# Substitutions in a minibinder against the ASC pyrin domain

The starting design was an 89-residue helical minibinder, modelled with its first and third helices lying against the pyrin domain of human ASC (apoptosis-associated speck-like protein containing a CARD).

Target sequence: MGRARDAILDALENLTAEELKKFKLKLLSVPLREGYGRIPRGALLSMDALDLTDKLVSFYLETYGAELTANVLRDMGLQEMAGQLQAATHQ

Starting design: SEEEEEEEKEELREFAKEFVEYAKEYLKGALNNPNLSKENKEIAKIILKKVEEFEKNLDDYEKYKKLEKIYEKFAMRAARELEAREAAQ

Predicted structure:
Amino acid sequence: MGRARDAILDALENLTAEELKKFKLKLLSVPLREGYGRIPRGALLSMDALDLTDKLVSFYLETYGAELTANVLRDMGLQEMAGQLQAATHQ
Amino acid sequence: SEEEEEEEKEELREFAKEFVEYAKEYLKGALNNPNLSKENKEIAKIILKKVEEFEKNLDDYEKYKKLEKIYEKFAMRAARELEAREAAQ
Repeated sequence: MGRARDAILDALENLTAEELKKFKLKLLSVPLREGYGRIPRGALLSMDALDLTDKLVSFYLETYGAELTANVLRDMGLQEMAGQLQAATHQ
Repeated sequence: SEEEEEEEKEELREFAKEFVEYAKEYLKGALNNPNLSKENKEIAKIILKKVEEFEKNLDDYEKYKKLEKIYEKFAMRAARELEAREAAQ
């Protein structure tokens, strides 16, 4: 697993329980790049940060997974966290 | 309670409807994607047929759960193939 996976995990582990729930709900409606499938609602509801990180990387791969995660964080108003994630994946 | 059971069934039916909508869209896109192998297109066709059959009876929650997992495995497999082919081009 590479740098992007670790950065995604770091971001998601720093969310509160309520923020993680909101992240999952936002993820259900976020626009997806062509060719990628939506993670089902039934799969998301029981996931902790580690499970969700692994699922994001499995569905979207590391580069797009990190981009998508940052986009959702920004949509939630977590601009600093999104920026930290993007910085970590470019380093 | 019976009221709570009815609400849960309606919620699951809505989740199943949601799944059918985006799964069909995704699978039809996969069938038309020139960068997917013939093998993966055949798999997509089989899954699409199963989703279309399930759409006729959204109350079959066991089938919904199984199809959701089959869809997930395929989506992950297809993403890796598409990325590998793009990298080779």

From the binder's first helix, Phe15 and Glu18 met target Arg41, while Tyr22 and Tyr26 covered the target loop between Tyr36 and Pro40. From its third helix, Tyr71 hydrogen-bonded to the backbone of target Arg38, and Glu72, Ala75 and Met76 gathered around target Phe59.

All structures and binding changes here came from computer prediction, not from measurement. Each variant was compared with its parent, the best design up to that point.

## Glutamate 72 to methionine and glutamate 86 to leucine

This variant was expected to be a stronger binder and became the parent. Met72 gave up a salt bridge to target Lys55 but packed against that residue and Ala43, while keeping Pro40 and Phe59. A flexible, nonpolar side chain plausibly suited this largely hydrophobic patch. Binder position 86 made no lasting contact before or after, although its contribution was not isolated.

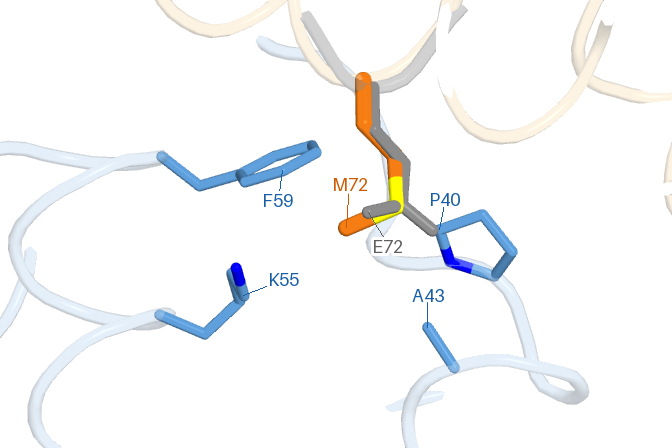
Glutamate 72 to methionine, with the old side chain gray, the new one orange, and target Pro40, Ala43, Lys55 and Phe59 blue. Only one of the repeated predictions is pictured each time, with dashes for its possible hydrogen bonds; the discussion ignores those that don't recur across predictions.

## Alanine 79 to leucine and arginine 80 to isoleucine

A much weaker binder was expected, so the parent stayed. Leu79 reached beyond target Tyr36 to Tyr60 and Leu61, while Ile80 lost the arginine's contact with Leu61. Contacts shifted as far away as the binder's first helix, suggesting that the bulkier leucine may have changed how the binder sat.

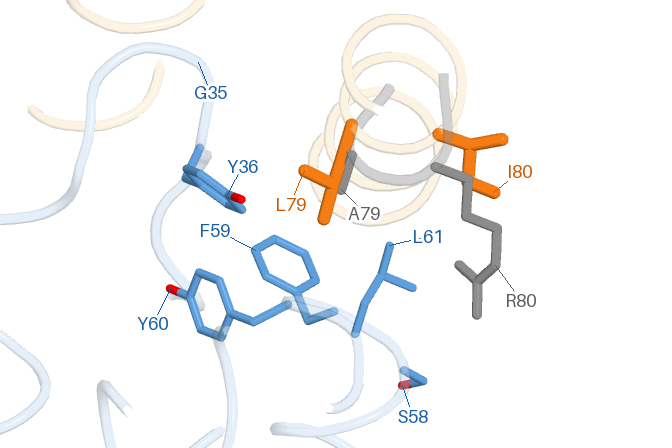
Alanine 79 to leucine and arginine 80 to isoleucine, near target Tyr36, Tyr60 and Leu61.

## Phenylalanine 15 to tyrosine and tyrosine 64 to serine

This pair was predicted to bind far more weakly and was dropped. In the parent, Phe15 lay against target Arg41 and Leu45, and Tyr64 only grazed target Gly42. The variant could not be placed reliably on the target, so its contacts offered no explanation.

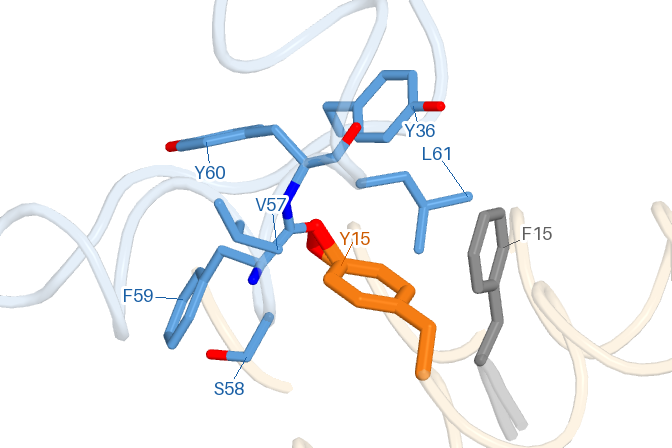
Phenylalanine 15 to tyrosine, with the parent overlaid on the new pose, near target Tyr36, Phe59 and Leu61.

## Glutamate 18 to arginine and glutamate 83 to methionine

The variant was expected to be a weaker binder and was not kept. Binder Glu18 had formed a salt bridge with target Arg41. Arg18 instead hydrogen-bonded to the backbone of target Leu28 and sat near target Arg38, where like charges probably repelled. Met83 still touched target Leu61 but lost a hydrogen bond to target Tyr36.

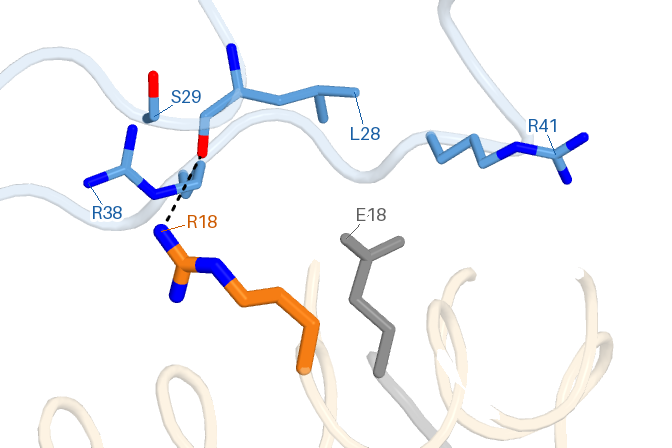
Glutamate 18 to arginine, beside target Leu28, Arg38 and Arg41.

## Methionine 72 to tyrosine and alanine 79 to isoleucine

Predicted binding fell sharply, and the parent was retained. Binder Met72 had fitted among target Pro40, Ala43, Lys55 and Phe59, with Ala79 against target Tyr36. No dependable pose emerged afterwards. Either larger side chain could have crowded the interface.

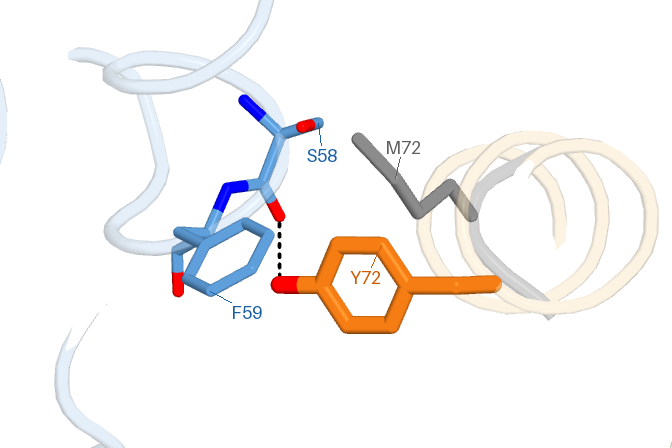
Methionine 72 to tyrosine, with the parent overlaid on the new pose, near target Ser58 and Phe59.

## Phenylalanine 15 to glutamine and tyrosine 22 to asparagine

This variant was expected to bind about as well as the parent, which stayed. The binder's rings had rested on target Arg41 and Leu45 (Phe15) and on Arg38 and Pro40 (Tyr22), whereas the smaller amides only brushed the surface. Neither ring therefore appeared essential.

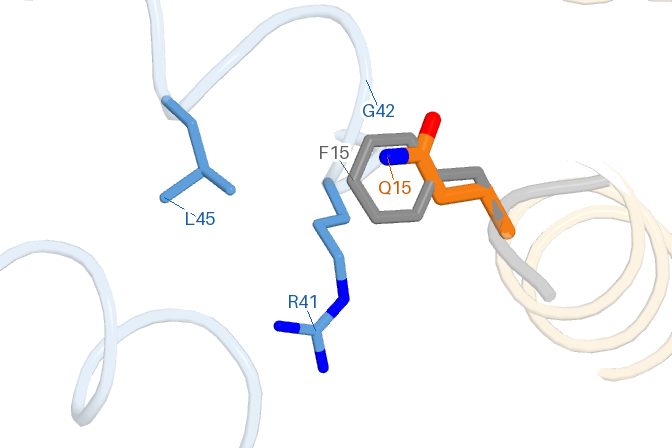
Phenylalanine 15 to glutamine, beside target Arg41, Gly42 and Leu45.

## Methionine 76 to glutamate and glutamate 83 to alanine

A slightly stronger binder was expected, and both substitutions were carried forward. Glu76 kept the packing against target Ser58 and Phe59, and added a hydrogen bond to Ser58 and a salt bridge to Lys55. Ala83 stayed against target Leu61 but gave up the hydrogen bond to Tyr36. Giving the target's lysine a charged partner again may have outweighed that loss.

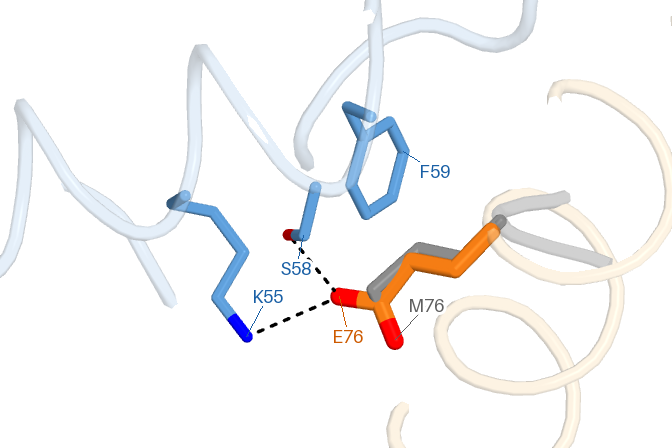
Methionine 76 to glutamate, beside target Lys55, Ser58 and Phe59.

## Asparagine 33 to phenylalanine and glutamate 76 to leucine

The result was expected to be a much weaker binder and was set aside. Phe33, in a binder loop, settled against target Gly35, which the asparagine had hardly reached. Leu76 kept only target Phe59, and losing the polar bonds to Lys55 and Ser58 was a likely cost.

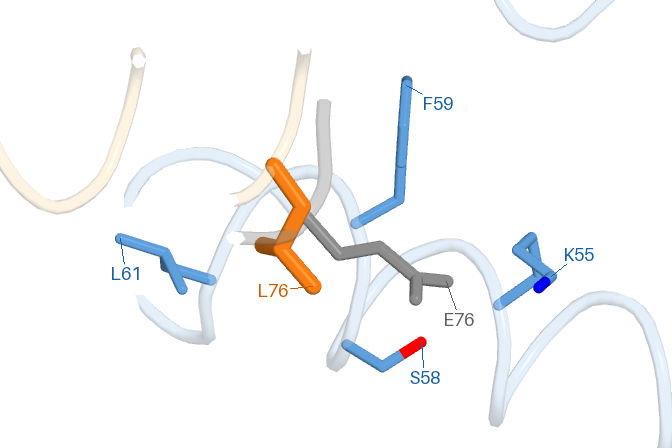
Glutamate 76 to leucine, beside target Lys55, Ser58 and Phe59.

## Glutamate 68 to isoleucine and tyrosine 71 to glutamine

Far weaker binding was predicted, leaving the parent in place. Binder Glu68 had touched target Pro40 and Gly42, while Tyr71 had bonded to the target's Arg38 backbone and leaned on Pro40 and Phe59. The variant's placement was too uncertain to show which substitution mattered.

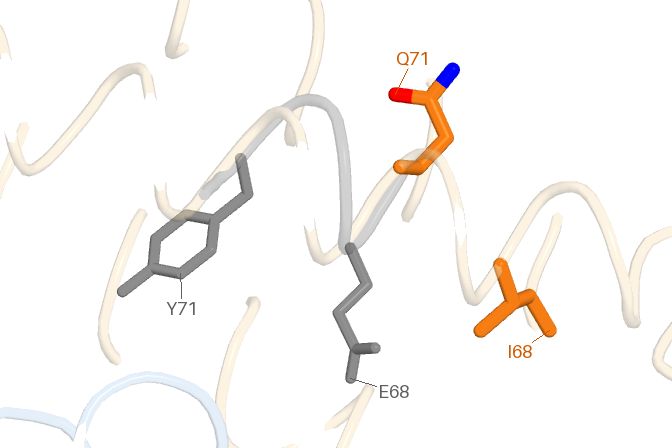
Glutamate 68 to isoleucine and tyrosine 71 to glutamine, with the parent overlaid on the new pose.

## Phenylalanine 15 to threonine and alanine 79 to isoleucine

This variant was expected to be a far weaker binder and was discarded. The parent's Phe15 had met target Arg41 and Leu45, and its Ala79 target Tyr36, but the variant found no convincing position. Every enlargement of Ala79 had accompanied a large predicted loss, hinting at limited room there.

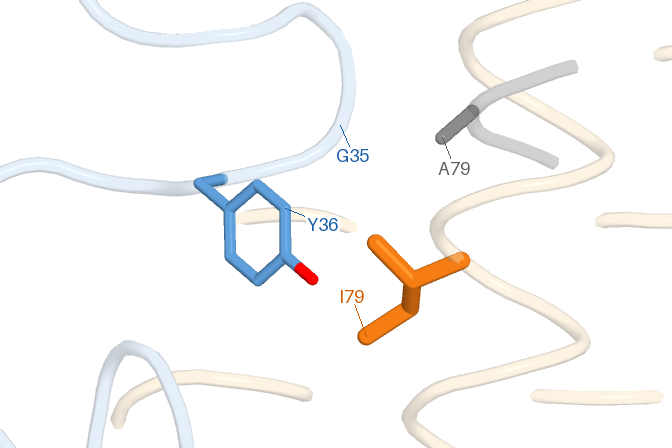
Alanine 79 to isoleucine, with the parent overlaid on the new pose, near target Gly35 and Tyr36.

## Phenylalanine 15 to tyrosine and alanine 83 to methionine

Little change in binding was expected, and neither substitution was adopted. Tyr15 covered target Arg41 and Leu45 as phenylalanine had, and Met83 took over the contact with target Leu61. With Tyr15 tolerated here, tyrosine 64 to serine became the likelier cause of the earlier loss, though the parents differed.

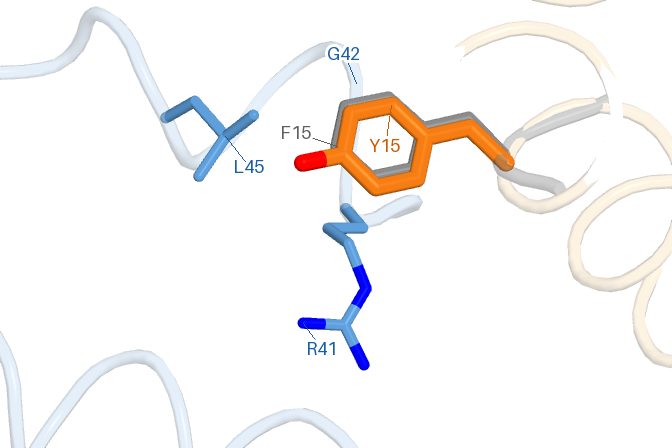
Phenylalanine 15 to tyrosine, beside target Arg41, Gly42 and Leu45.

## Glutamate 68 to isoleucine and tyrosine 71 to methionine

The prediction was a much weaker binder, and the parent stood. No trustworthy pose remained to show Ile68 against target Pro40 and Gly42. Methionine could not reproduce the hydrogen bond from the Tyr71 hydroxyl to the target's Arg38 backbone, a plausible cause, although Ile68 was again an alternative explanation.

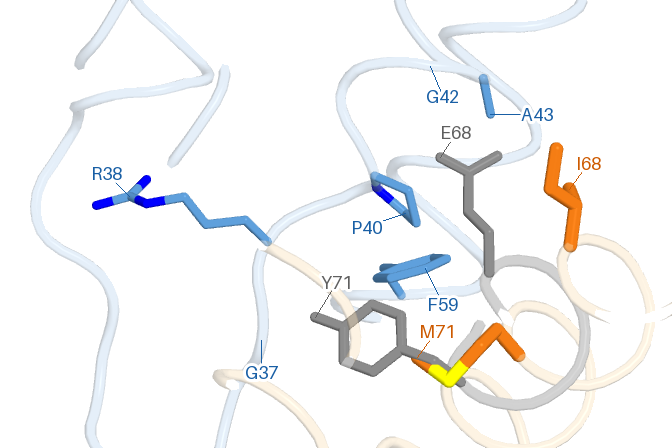
Glutamate 68 to isoleucine and tyrosine 71 to methionine, near target Arg38, Pro40, Gly42 and Phe59.

## Tyrosine 22 to asparagine and glutamate 68 to methionine

Expected to be a slightly stronger binder, this variant became the parent. Asn22 only skimmed target Arg38, where tyrosine had packed. Met68 kept the glutamate's contacts with target Pro40 and Gly42. Those residues offer no charged partner, so a nonpolar chain may have suited them better, though the two substitutions were not separated.

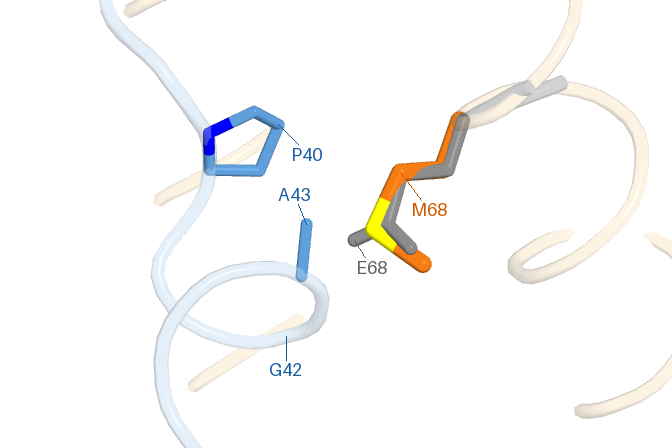
Glutamate 68 to methionine, beside target Pro40, Gly42 and Ala43.

## Asparagine 33 to leucine and alanine 83 to tryptophan

Predicted binding was essentially unchanged, and the parent was kept. Leu33 packed against target Glu34 and Gly35, and Trp83 against target Leu61, where the old side chains had made only glancing contact. Extra packing at these edges seemed to add little.

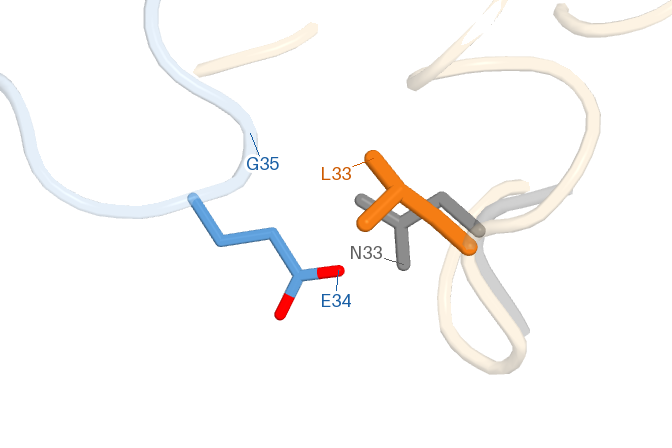
Asparagine 33 to leucine, beside target Glu34 and Gly35.

## Phenylalanine 15 to tryptophan and methionine 72 to isoleucine

This variant was expected to be neither clearly stronger nor weaker and was not carried forward. Trp15 added target Gly42 to the contacts with Arg41 and Leu45. The shorter Ile72 held target Pro40 and Phe59 but lost Ala43 and Lys55. Both changes may have been harmless, or they may have cancelled.

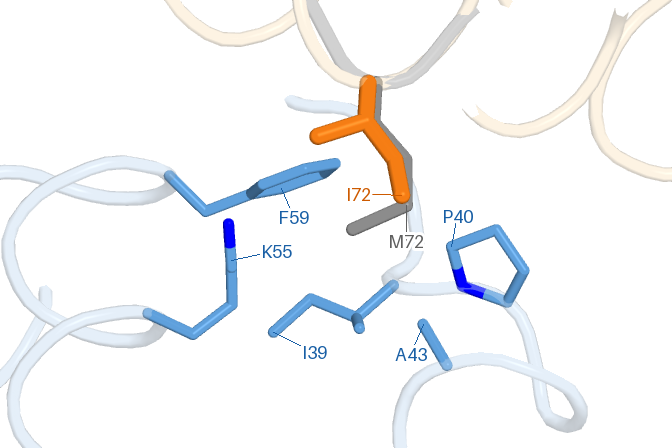
Methionine 72 to isoleucine, beside target Pro40, Ala43, Lys55 and Phe59.

## Methionine 72 to glutamine and glutamate 76 to glutamine

A binder of similar strength was expected, so the parent remained. Gln76 lost the salt bridge to target Lys55 but kept the Ser58 hydrogen bond and Phe59 contact. Gln72 left target Ala43, stayed on Pro40 and Phe59, and hydrogen-bonded to Lys55, perhaps compensating for the missing bridge.

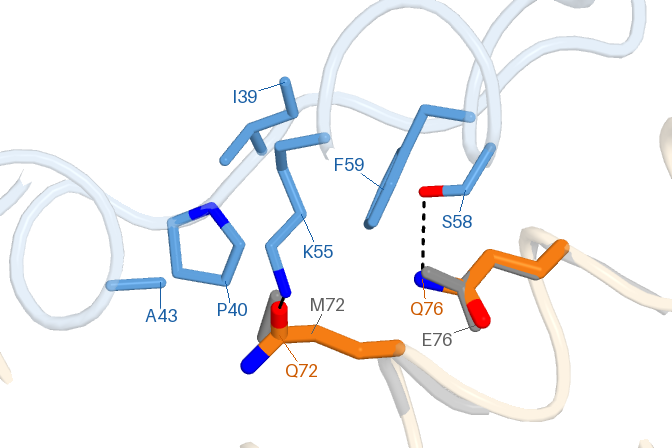
Methionine 72 to glutamine and glutamate 76 to glutamine, near target Pro40, Lys55, Ser58 and Phe59.

## Tyrosine 71 to isoleucine and methionine 72 to isoleucine

This pair was expected to give a much weaker binder and was dropped. Both original residues had rested on target Pro40 and Phe59, and the variant had no reliable placement. Since Ile72 had been tolerated alongside Trp15, the likelier cause was losing the binder's Tyr71 ring and its bond to the target backbone.

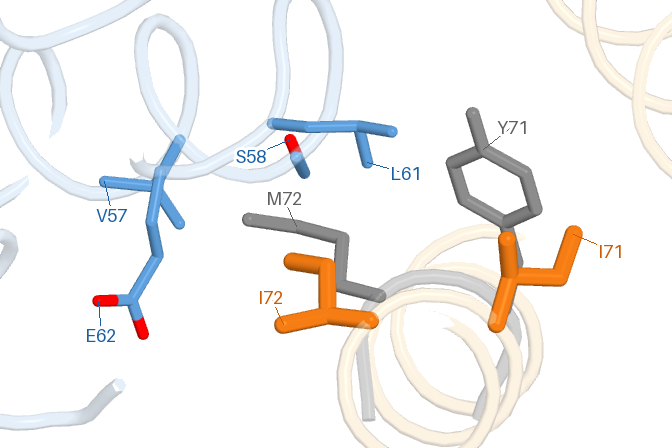
Tyrosine 71 to isoleucine and methionine 72 to isoleucine, with the parent overlaid on the new pose, near target Val57, Ser58 and Leu61.

## Phenylalanine 15 to aspartate and glutamate 76 to methionine

Binding was predicted to weaken greatly, and neither substitution was kept. Asp15 lost target Leu45 and, along with binder Glu11, paired with target Arg41, while binder Glu18 lost its bridge there. Met76 touched only target Ser58, without the former polar bonds. The new salt bridges apparently did not repay these losses.

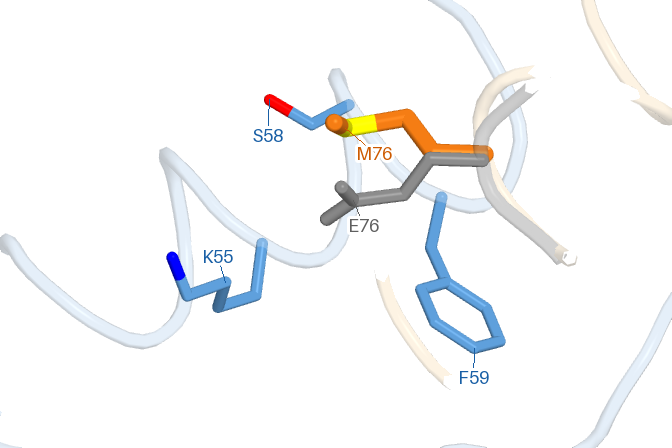
Glutamate 76 to methionine, beside target Lys55, Ser58 and Phe59.

## Asparagine 22 to tyrosine and methionine 72 to aspartate

A far weaker binder was expected, and the parent was retained. Tyr22 regained its packing against target Arg38. Asp72 formed a salt bridge with target Lys55 and kept Phe59, but lost Pro40 and Ala43. Earlier parents had carried Tyr22, so the short, charged aspartate and its failure to cover target Pro40 were the likelier cause.

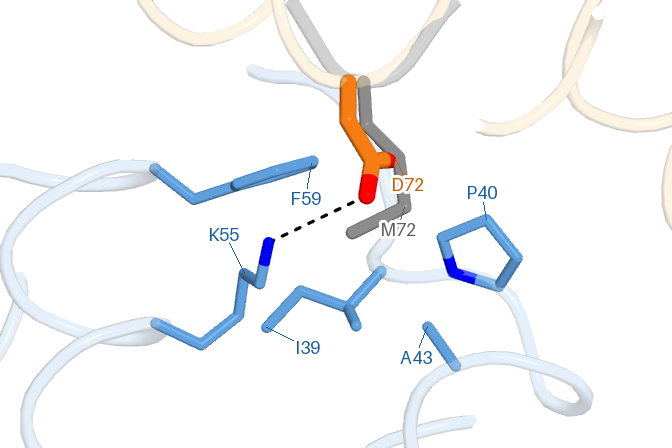
Methionine 72 to aspartate, beside target Pro40, Ala43, Lys55 and Phe59.

## The final design

The best design combined six substitutions: tyrosine 22 to asparagine, glutamate 68 to methionine, glutamate 72 to methionine, methionine 76 to glutamate, glutamate 83 to alanine and glutamate 86 to leucine. It was expected to be a much stronger binder than the starting design, and its interface was modelled with confidence.

Final sequence: SEEEEEEEKEELREFAKEFVENAKEYLKGALNNPNLSKENKEIAKIILKKVEEFEKNLDDYEKYKKLMKIYMKFAERAARELAARLAAQ

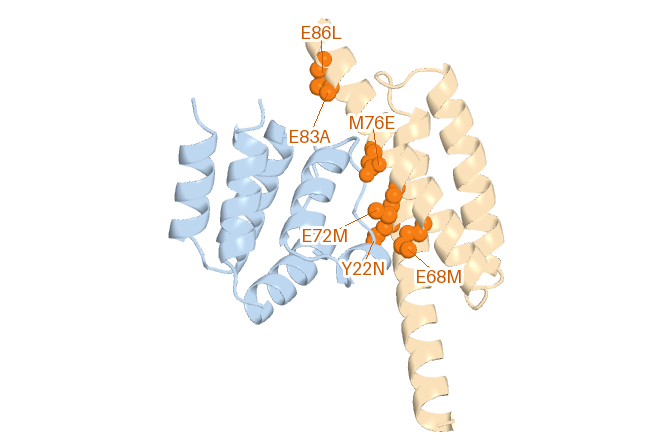
The final complex, with the target pale blue, the binder pale orange, and side chains that differ from the start as orange spheres.

## What this target wants from a binder

The predictions favored a third helix that covered target Pro40 and Phe59, although paired substitutions left each position's role an inference. Binder Tyr71 appeared central, joining aromatic packing to a hydrogen bond with the target's Arg38 backbone. Methionine suited binder positions 68 and 72, and position 72 also tolerated isoleucine or glutamine, both uncharged and able to reach target Pro40. Binder position 76 favored a polar partner for target Ser58 and Lys55: glutamate, or glutamine when Gln72 engaged the lysine.

Around this core, the predictions favored a small Ala79 against target Tyr36 and an acidic Glu18 facing target Arg41. Binder position 15 accepted aromatic residues or glutamine, and positions 22 and 83 were permissive.

The changes to avoid in the binder were replacing Tyr71, enlarging Ala79, and placing arginine at 18, aspartate at 72 or a nonpolar residue instead of Glu76. An added contact or salt bridge did not by itself make for a stronger predicted binder.